The target was a nucleotidyltransferase from Microbacteriaceae, possibly a single domain of it.

Target sequence: MNTVTDRSATIWTDGTLPQRMYWRDRRWRVTDTPTALFGEPEYSHPLMTHSPLARIGWRFQATDENGESVVVDAVRVDNEWVIARTYQ

Starting nanobody (VHH): QVQLVESGGGLVQAGGSLRLSCAASGRTSSIAVTGWFRRAPGKEREFVATILLSYDLTFYTDSVKGRFTISRDHAKNTVSLQMNSLRPEDTAVYYCAASGSGFLSRTEEKYDYWGQGTRVTVSA

Predicted complex (target, then binder):
């Protein structure tokens, strides 16, 4: 594995939706309803219907054991999760 | 239905820099991921760097981290590899590769389109 270490995460799902995450040496719970991320930059029209796009990951709110919350974009790279962006 | 053409290769001394470019033509709107691979003399082709175009999310093999930068030029519809602090072991033919699936991978089998390669030679 040769990705940026502080971007790497372990995410547990219920088969589809993220539930918990280990990231930055902390345990996080998913505390919202995750939103699917797709590989095409076609988010200019949220209601647009197009050819099937591959789901590459999820955007979700995560809350750690100290009550700190962050919204992240988590995407798959091969067999691992990577945090592509964080939001306040 | 996608054509990739690399440019920017050449001969450079160790410690020097080169910038490779990958120009895409054809049905380029179908490209979601672009990467660079290289083949050194007598070796198999290996992963160098990849970028997910929608997020500008980048990944590198360990041996090039901090020295190479992959980036997208939206105005020119190109992906570039800036190679700094070059070493003789970076000598290789560099190949641009692209995928339409949006799945990021370090594995060459996941890339659908390939260029012909550009030679980089780094002299001691």
């Amino acid at each position: 594995m040769n990705t940026v270490t502080d971007r790497s995460a372990t995410i547990w799902t219920d088969g589809t939706l993220p539930q918990r995450m280990y990231w930055r040496d902390r345990r996080w719970r998913v505390t919202d309803t995750p939103t699917a991320l797709f590989g095409e930059p076609e988010y200019s029209h949220p209601l647009m219907t197009h050819s099937p796009l591959a789901r590459i990951g999820w955007r979700f709110q995560a809350t750690d054991e100290n009550g700190e919350s962050v919204v992240v974009d988590a995407v798959r790279v091969d067999n691992e999760w990577v945090i592509a962006r964080t939001y306040q | 239905q996608v054509q990739l053409v690399e440019s920017g290769g050449g001969l450079v001394q160790a410690g020097g820099s080169l910038r490779l470019s990958c120009a895409a033509s054809g049905r380029t709107s179908s490209i979601a991921v672009t990467g660079w691979f290289r083949r050194a003399p007598g070796k198999e082709r290996e992963f160098v760097a990849t970028i997910l175009l929608s997020y500008d999310l980048t990944f590198y093999t360990d041996s090039v981290k901090g020295r190479f930068t992959i980036s997208r030029d939206h105005a020119k519809n190109t992906v570039s590899l800036q190679m700094n602090s070059l070493r003789p072991e970076d000598t290789a033919v560099y190949y641009c590769a692209a995928s339409g699936s949006g799945f990021l991978s370090r594995t060459e089998e996941k890339y659908d389109y390939w260029g012909q390669g550009t030679r980089v030679t780094v002299s001691a």

The site comprised strand residues, including D73, V75, V77, E80, V82, A84 and R85, along with helical R7 and loop residues such as E42, A54 and D78. Numbering is sequential along each chain, with no antibody scheme. All structures were computed, so every effect on binding is a prediction, not a measurement.

Initially, the binder's CDR2 set Y55, L57 and F59 against hydrophobic target side chains, while its CDR3 engaged target A54, V77, D78 and E80.

## Mutant 1: S30N+Y55L

Per the model, binding after S30N+Y55L moved neither up nor down appreciably. CDR1 position 30 had no stable contact in either form. In a shifted pose, binder position 55 traded packing on target I56 for a backbone hydrogen bond to target R85, perhaps an even exchange. The starting design remained the incumbent.

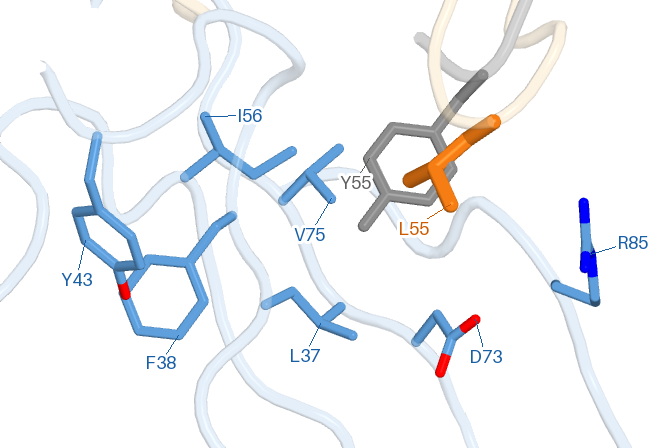
Y55L, with the old side chain gray, the new one orange, and target residues, including I56 and R85, blue. Throughout, dashed lines are the polar contacts of just the one model drawn; some don't hold up in repeat predictions, and the text doesn't count them.

## Mutant 2: A32G

What A32G produced was tighter predicted binding, and it became the incumbent. The CDR1 alanine had only grazed target G39, and glycine made no lasting contact. Elsewhere, binder Y55 gained a hydrogen bond to target D73 and took over packing on target A84 from binder L57, while binder F59 reached target R7. Removing the methyl may have let the neighboring loops settle differently.

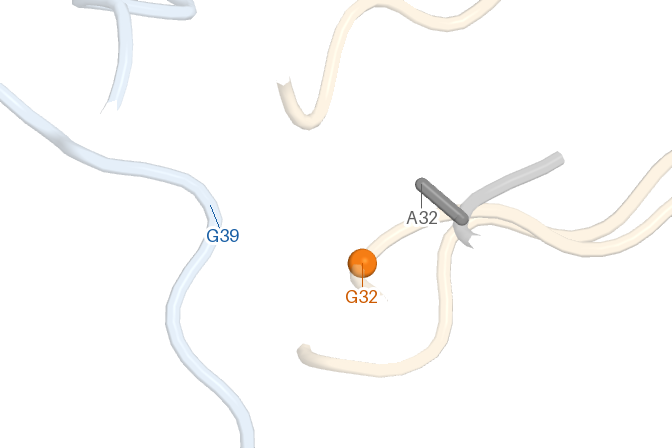
A32G beside target G39.

## Mutant 3: T58Q+S105D

After T58Q+S105D, the binder was predicted to bind far more loosely. CDR2 position 58 lost its backbone hydrogen bond to target R7. In CDR3, a serine that had hydrogen-bonded to target D78 became a carboxylate beside that acid. Repulsion was a plausible cause, though neither substitution was tested alone.

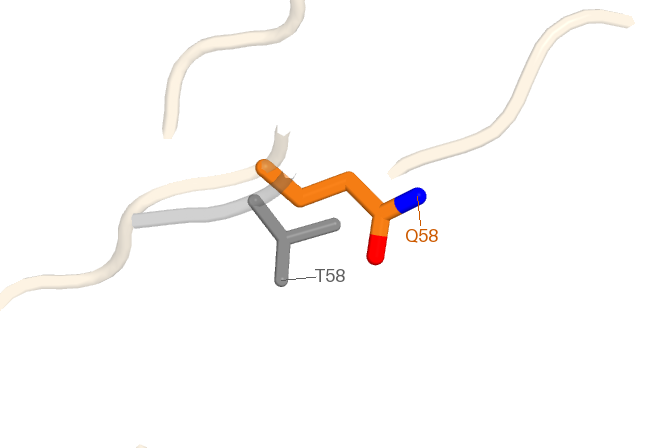
T58Q, with no target residue near enough to draw.

## Mutant 4: G100F

The G100F substitution spared predicted affinity, and the incumbent stayed. The pose shifted, but this CDR3 position merely brushed target L53 as either residue. The large ring apparently found no surface to bury itself against.

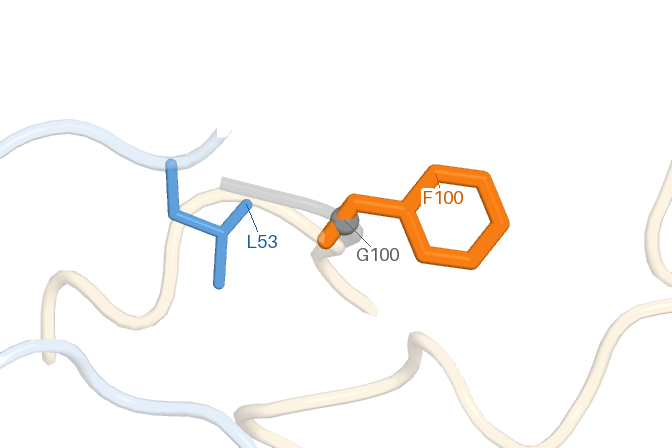
G100F near target L53.

## Mutant 5: F103Y

Modeled binding after F103Y stayed about level with the incumbent, which was kept. The CDR3 ring gave up packing on target A54 for a glancing contact with target R76, while binder S29 met target Y43 in the shifted pose. These changes may have offset each other.

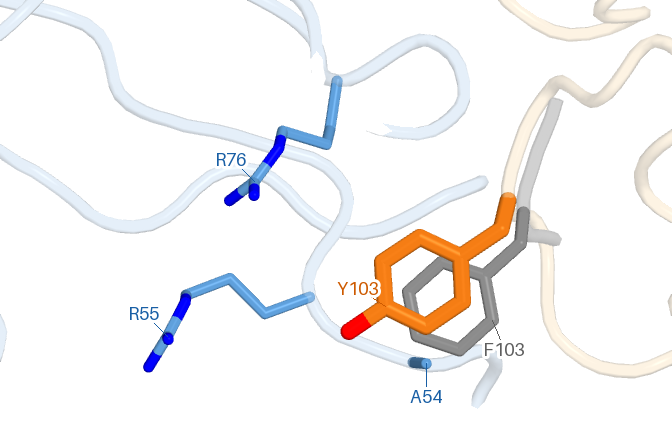
F103Y with target A54, R55 and R76.

## Mutant 6: Y55A+F59V

Y55A+F59V produced much weaker predicted binding. Binder Y55 had hydrogen-bonded to target D73 and lain against D73, A84 and R85; binder F59 had covered target R7, V77 and V82. The small replacements kept only marginal contact, and binder L104 lost its backbone pairing with target D78. Removing both CDR2 rings probably cost too much packing, with each one's share unresolved.

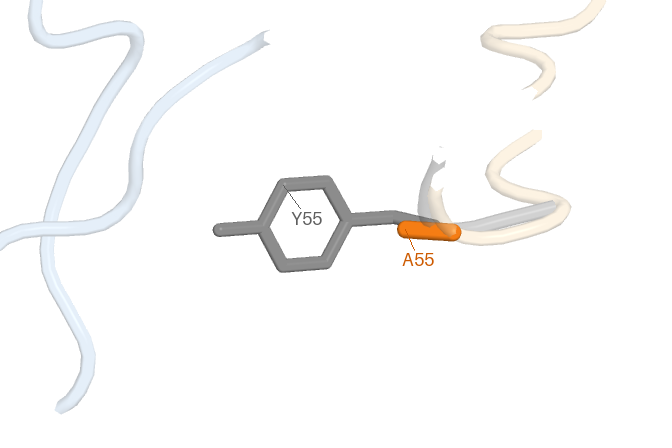
Y55A, with the old binder overlaid on the new pose and no target residue within drawing range.

## Mutant 7: F59H

After F59H, the binder was expected to bind more loosely. Histidine still touched target V77 and V82 and added a hydrogen bond to target D6. However, binder Y55 left target D73 and A84 for L37 and F38. A more polar ring may have suited the valines poorly, or the displaced tyrosine may have carried the cost.

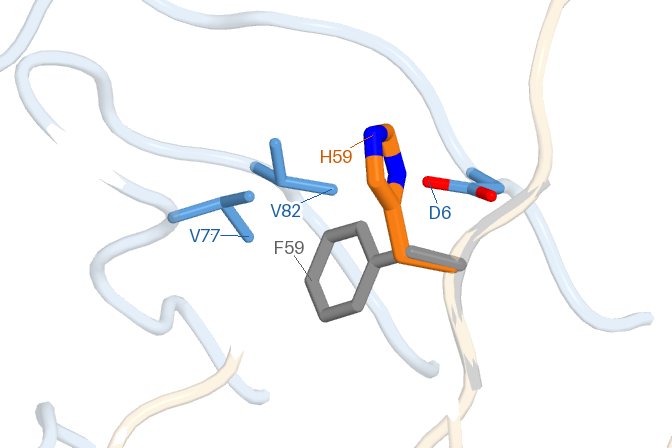
F59H with target D6, V77 and V82, the old binder overlaid on the new pose.

## Mutant 8: F59M

The F59M substitution left computed affinity about unchanged and was not adopted. Methionine packed against target V4 and V77, and binder L57 moved toward the target's N-terminus. Backbone hydrogen bonds from binder T58 and L104 disappeared without net penalty. Beside the histidine result, this suggested that hydrophobicity mattered more than a ring at position 59.

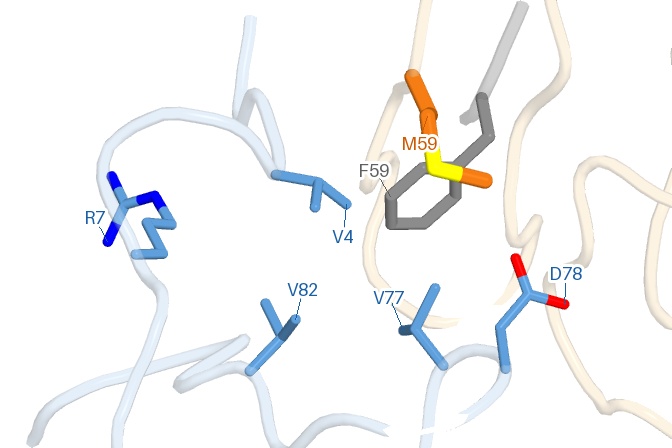
F59M with target V4, R7, V77, D78 and V82.

## Mutant 9: S29L+S54R

Per the model, binding after S29L+S54R moved upward, and both substitutions were carried forward. In CDR1, L29 skimmed target E42 and Y43, where serine had made no stable contact. In CDR2, R54 turned a faint contact with target R85 into a backbone hydrogen bond, despite approaching positively charged target R59. Binder S101 gained backbone pairing with target A54, and binder F103 moved onto target R76 and D78. The new hydrogen bonds may have helped, but neither substitution could be credited alone.

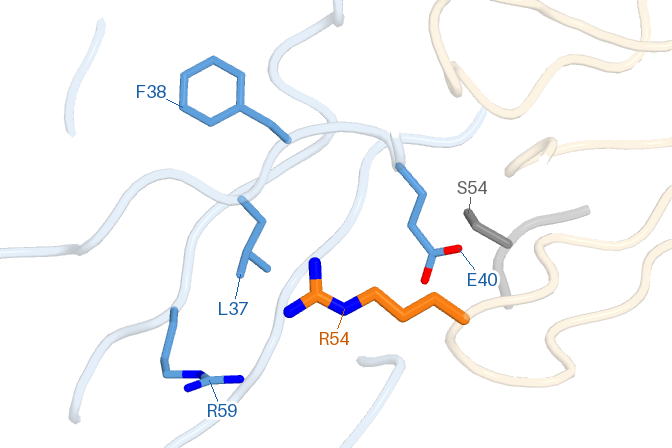
S54R with target L37, F38, E40 and R59.

## Mutant 10: L57Q+T107R

What L57Q+T107R produced was far weaker modeled binding. Binder position 57 exchanged packing on target V82 for a hydrogen bond to target R7, while CDR3 position 107 stayed at the fringe of target D78. The polar bond may have been a poor substitute for hydrophobic contact, although the arginine could also have contributed.

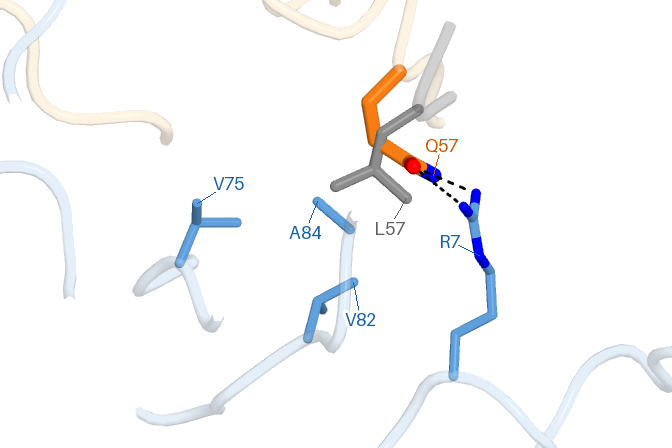
L57Q with target R7, V75, V82 and A84.

## Mutant 11: Y55G+G100S

After Y55G+G100S, predicted binding was much looser, and the binder could not be placed reliably, leaving its new contacts unknown. Binder Y55 had engaged target D73, V75, A84 and R85, whereas binder G100 had only grazed target S51 and L53. Losing the tyrosine therefore seemed the likelier cause.

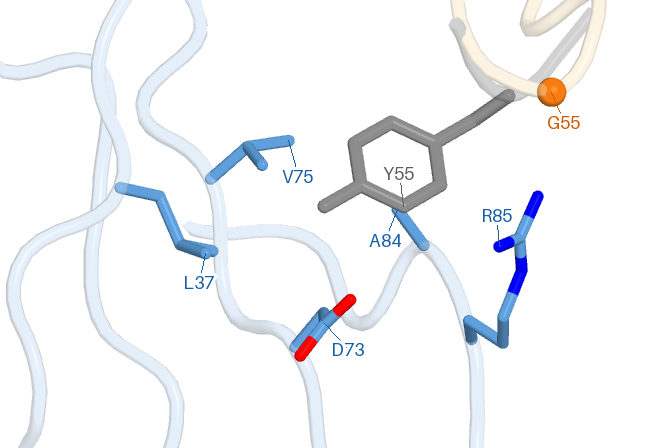
Y55G laid onto the earlier pose, with target L37, D73, V75, A84 and R85.

## Mutant 12: Y55N+S101T

Y55N+S101T compromised predicted affinity and gave a different pose. Binder N55 made a backbone hydrogen bond to target R85 but lacked tyrosine's packing and its bond to target D73. Binder position 101 abandoned backbone pairing with target A54 to rest on P41 and E42. Either loss could have explained the decline.

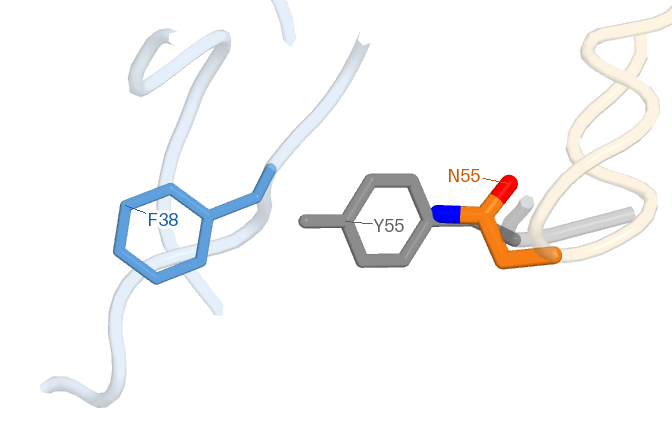
Y55N near target F38, the old binder overlaid on the new pose.

## Mutant 13: S30T+L57F

Relative to the incumbent, modeled binding after S30T+L57F moved downward. Binder position 30 lost its light contact with target P41, E42 and Y43. Where leucine had touched target V82, binder F57 covered target L37, D73, V75, A84 and R85, largely the surface used by binder Y55, which lost its hold on D73. The two rings may have competed for one patch.

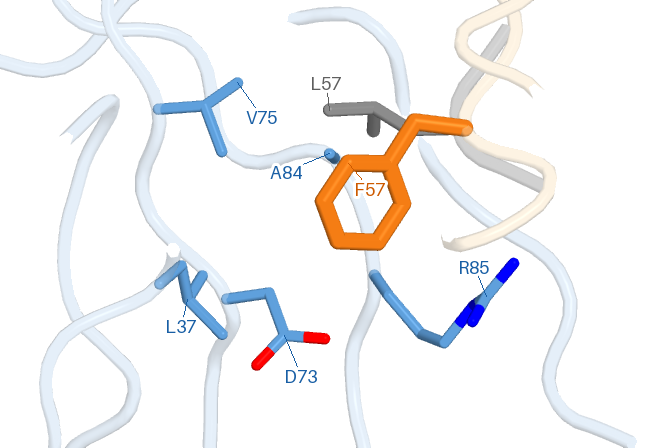
L57F with target L37, D73, V75, A84 and R85, the old binder overlaid on the new pose.

## Mutant 14: V33T

V33T produced much weaker computed binding. Neither CDR1 residue contacted the target consistently, and although binder F103 left target R76 and D78, the contacts did not explain so large a drop. Replacing a methyl with a hydroxyl might have disturbed the binder's own packing.

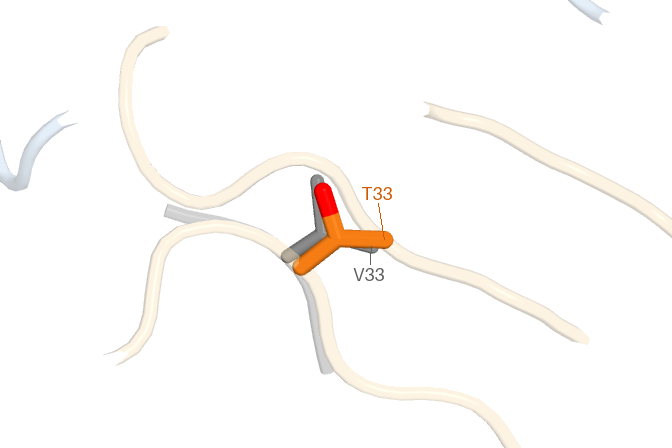
V33T, with no target residue close enough to show.

## Mutant 15: R54F+Y55L

After R54F+Y55L, the binder was expected to bind far more loosely. Binder F54 lay against target G39 and E40, removing the charge conflict with target R59 but losing the backbone bond to R85. Binder L55 only skimmed the tyrosine's patch and had no hydroxyl for target D73. Y55L had been tolerated in the first mutant, perhaps because tyrosine had not yet occupied that patch; R54F may also have accounted for the difference.

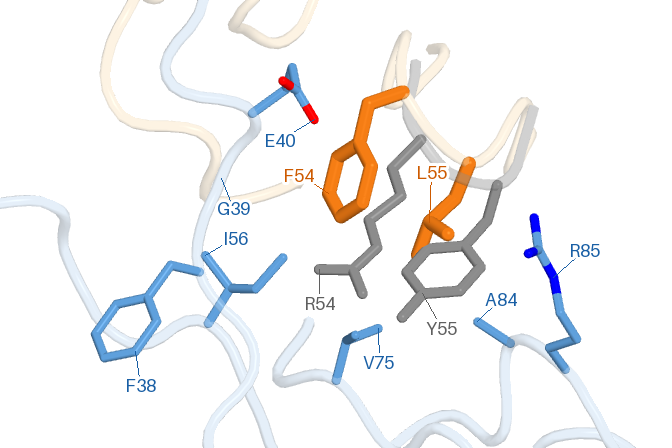
R54F+Y55L with target residues including G39, E40, V75, A84 and R85.

## Mutant 16: R27S+L29F

R27S+L29F spared predicted affinity without displacing the incumbent. Binder position 27 had no persistent contact before or after, and binder F29, like leucine, only brushed target E42. Both CDR1 side chains appeared peripheral.

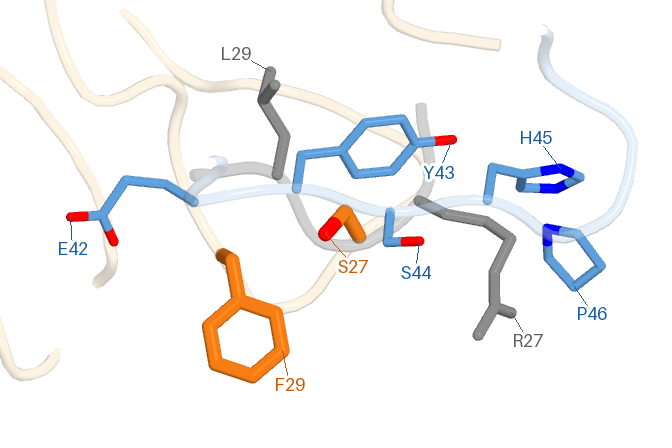
R27S+L29F beside the target loop from E42 to P46.

## Mutant 17: F103T+L104I

Per the model, binding after F103T+L104I moved upward, making this the incumbent. Binder position 103 gave up packing on target R76 and D78 for light contact with A54 and I56. Binder I104 stayed on target V77 but lost backbone pairing with D78. Elsewhere, binder R54 escaped target R59 and hydrogen-bonded to the backbone of target F38. The local losses did not explain the gain, so the benefit may have been indirect.

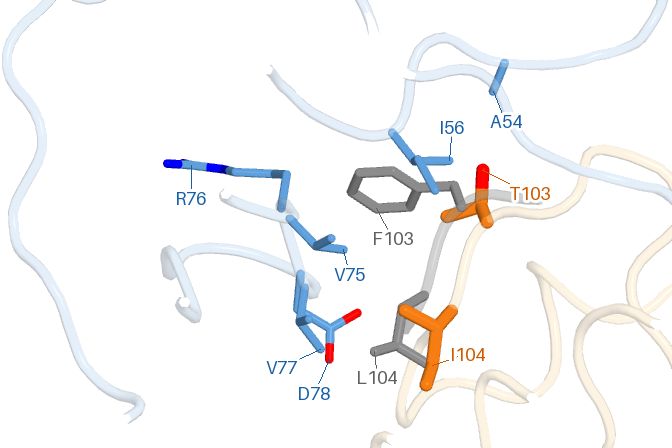
F103T+L104I with target A54, I56, V75, R76, V77 and D78.

## The resulting design

The best design carried S29L+A32G+S54R+F103T+L104I. Its predicted binding was far better than at the start, and its interface was modeled confidently.

Final sequence: QVQLVESGGGLVQAGGSLRLSCAASGRTLSIGVTGWFRRAPGKEREFVATILLRYDLTFYTDSVKGRFTISRDHAKNTVSLQMNSLRPEDTAVYYCAASGSGTISRTEEKYDYWGQGTRVTVSA

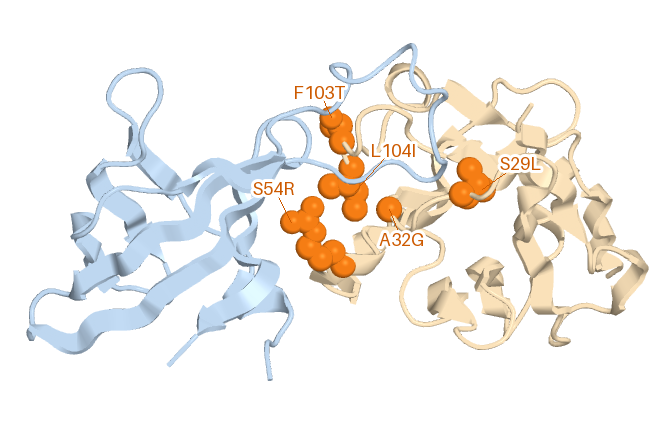
The whole final complex, with the target pale blue, the binder pale orange, and side chains that differ from the start as orange spheres.

In CDR2, the predictions favored tyrosine at 55, hydrogen-bonded to target D73 and packed across V75, A84 and R85. Once that arrangement formed, every mutant replacing it fared worse, though each carried a second substitution. They also favored leucine at binder 57 and phenylalanine or methionine at 59, near target V82 and V77. Binder R54 added hydrogen bonds to target F38 and R85.

In CDR3, the favored arrangement paired the backbone of binder S101 with target A54 and set an aliphatic residue at 104 on target V77, with no ring required at 103. Binder S105 offered a hydroxyl to target D78, and binder R106 formed salt bridges with target D78 and E80. In CDR1, glycine at 32 and valine at 33 were preferred; in the final model, their backbones joined binder S30 and T34 in hydrogen-bonding to target E42.

The predictions argued against threonine at binder 33 and histidine at 59. Less directly, through paired substitutions, they discouraged an acid at 105, a polar or bulkier residue at 57, and a smaller side chain at 55.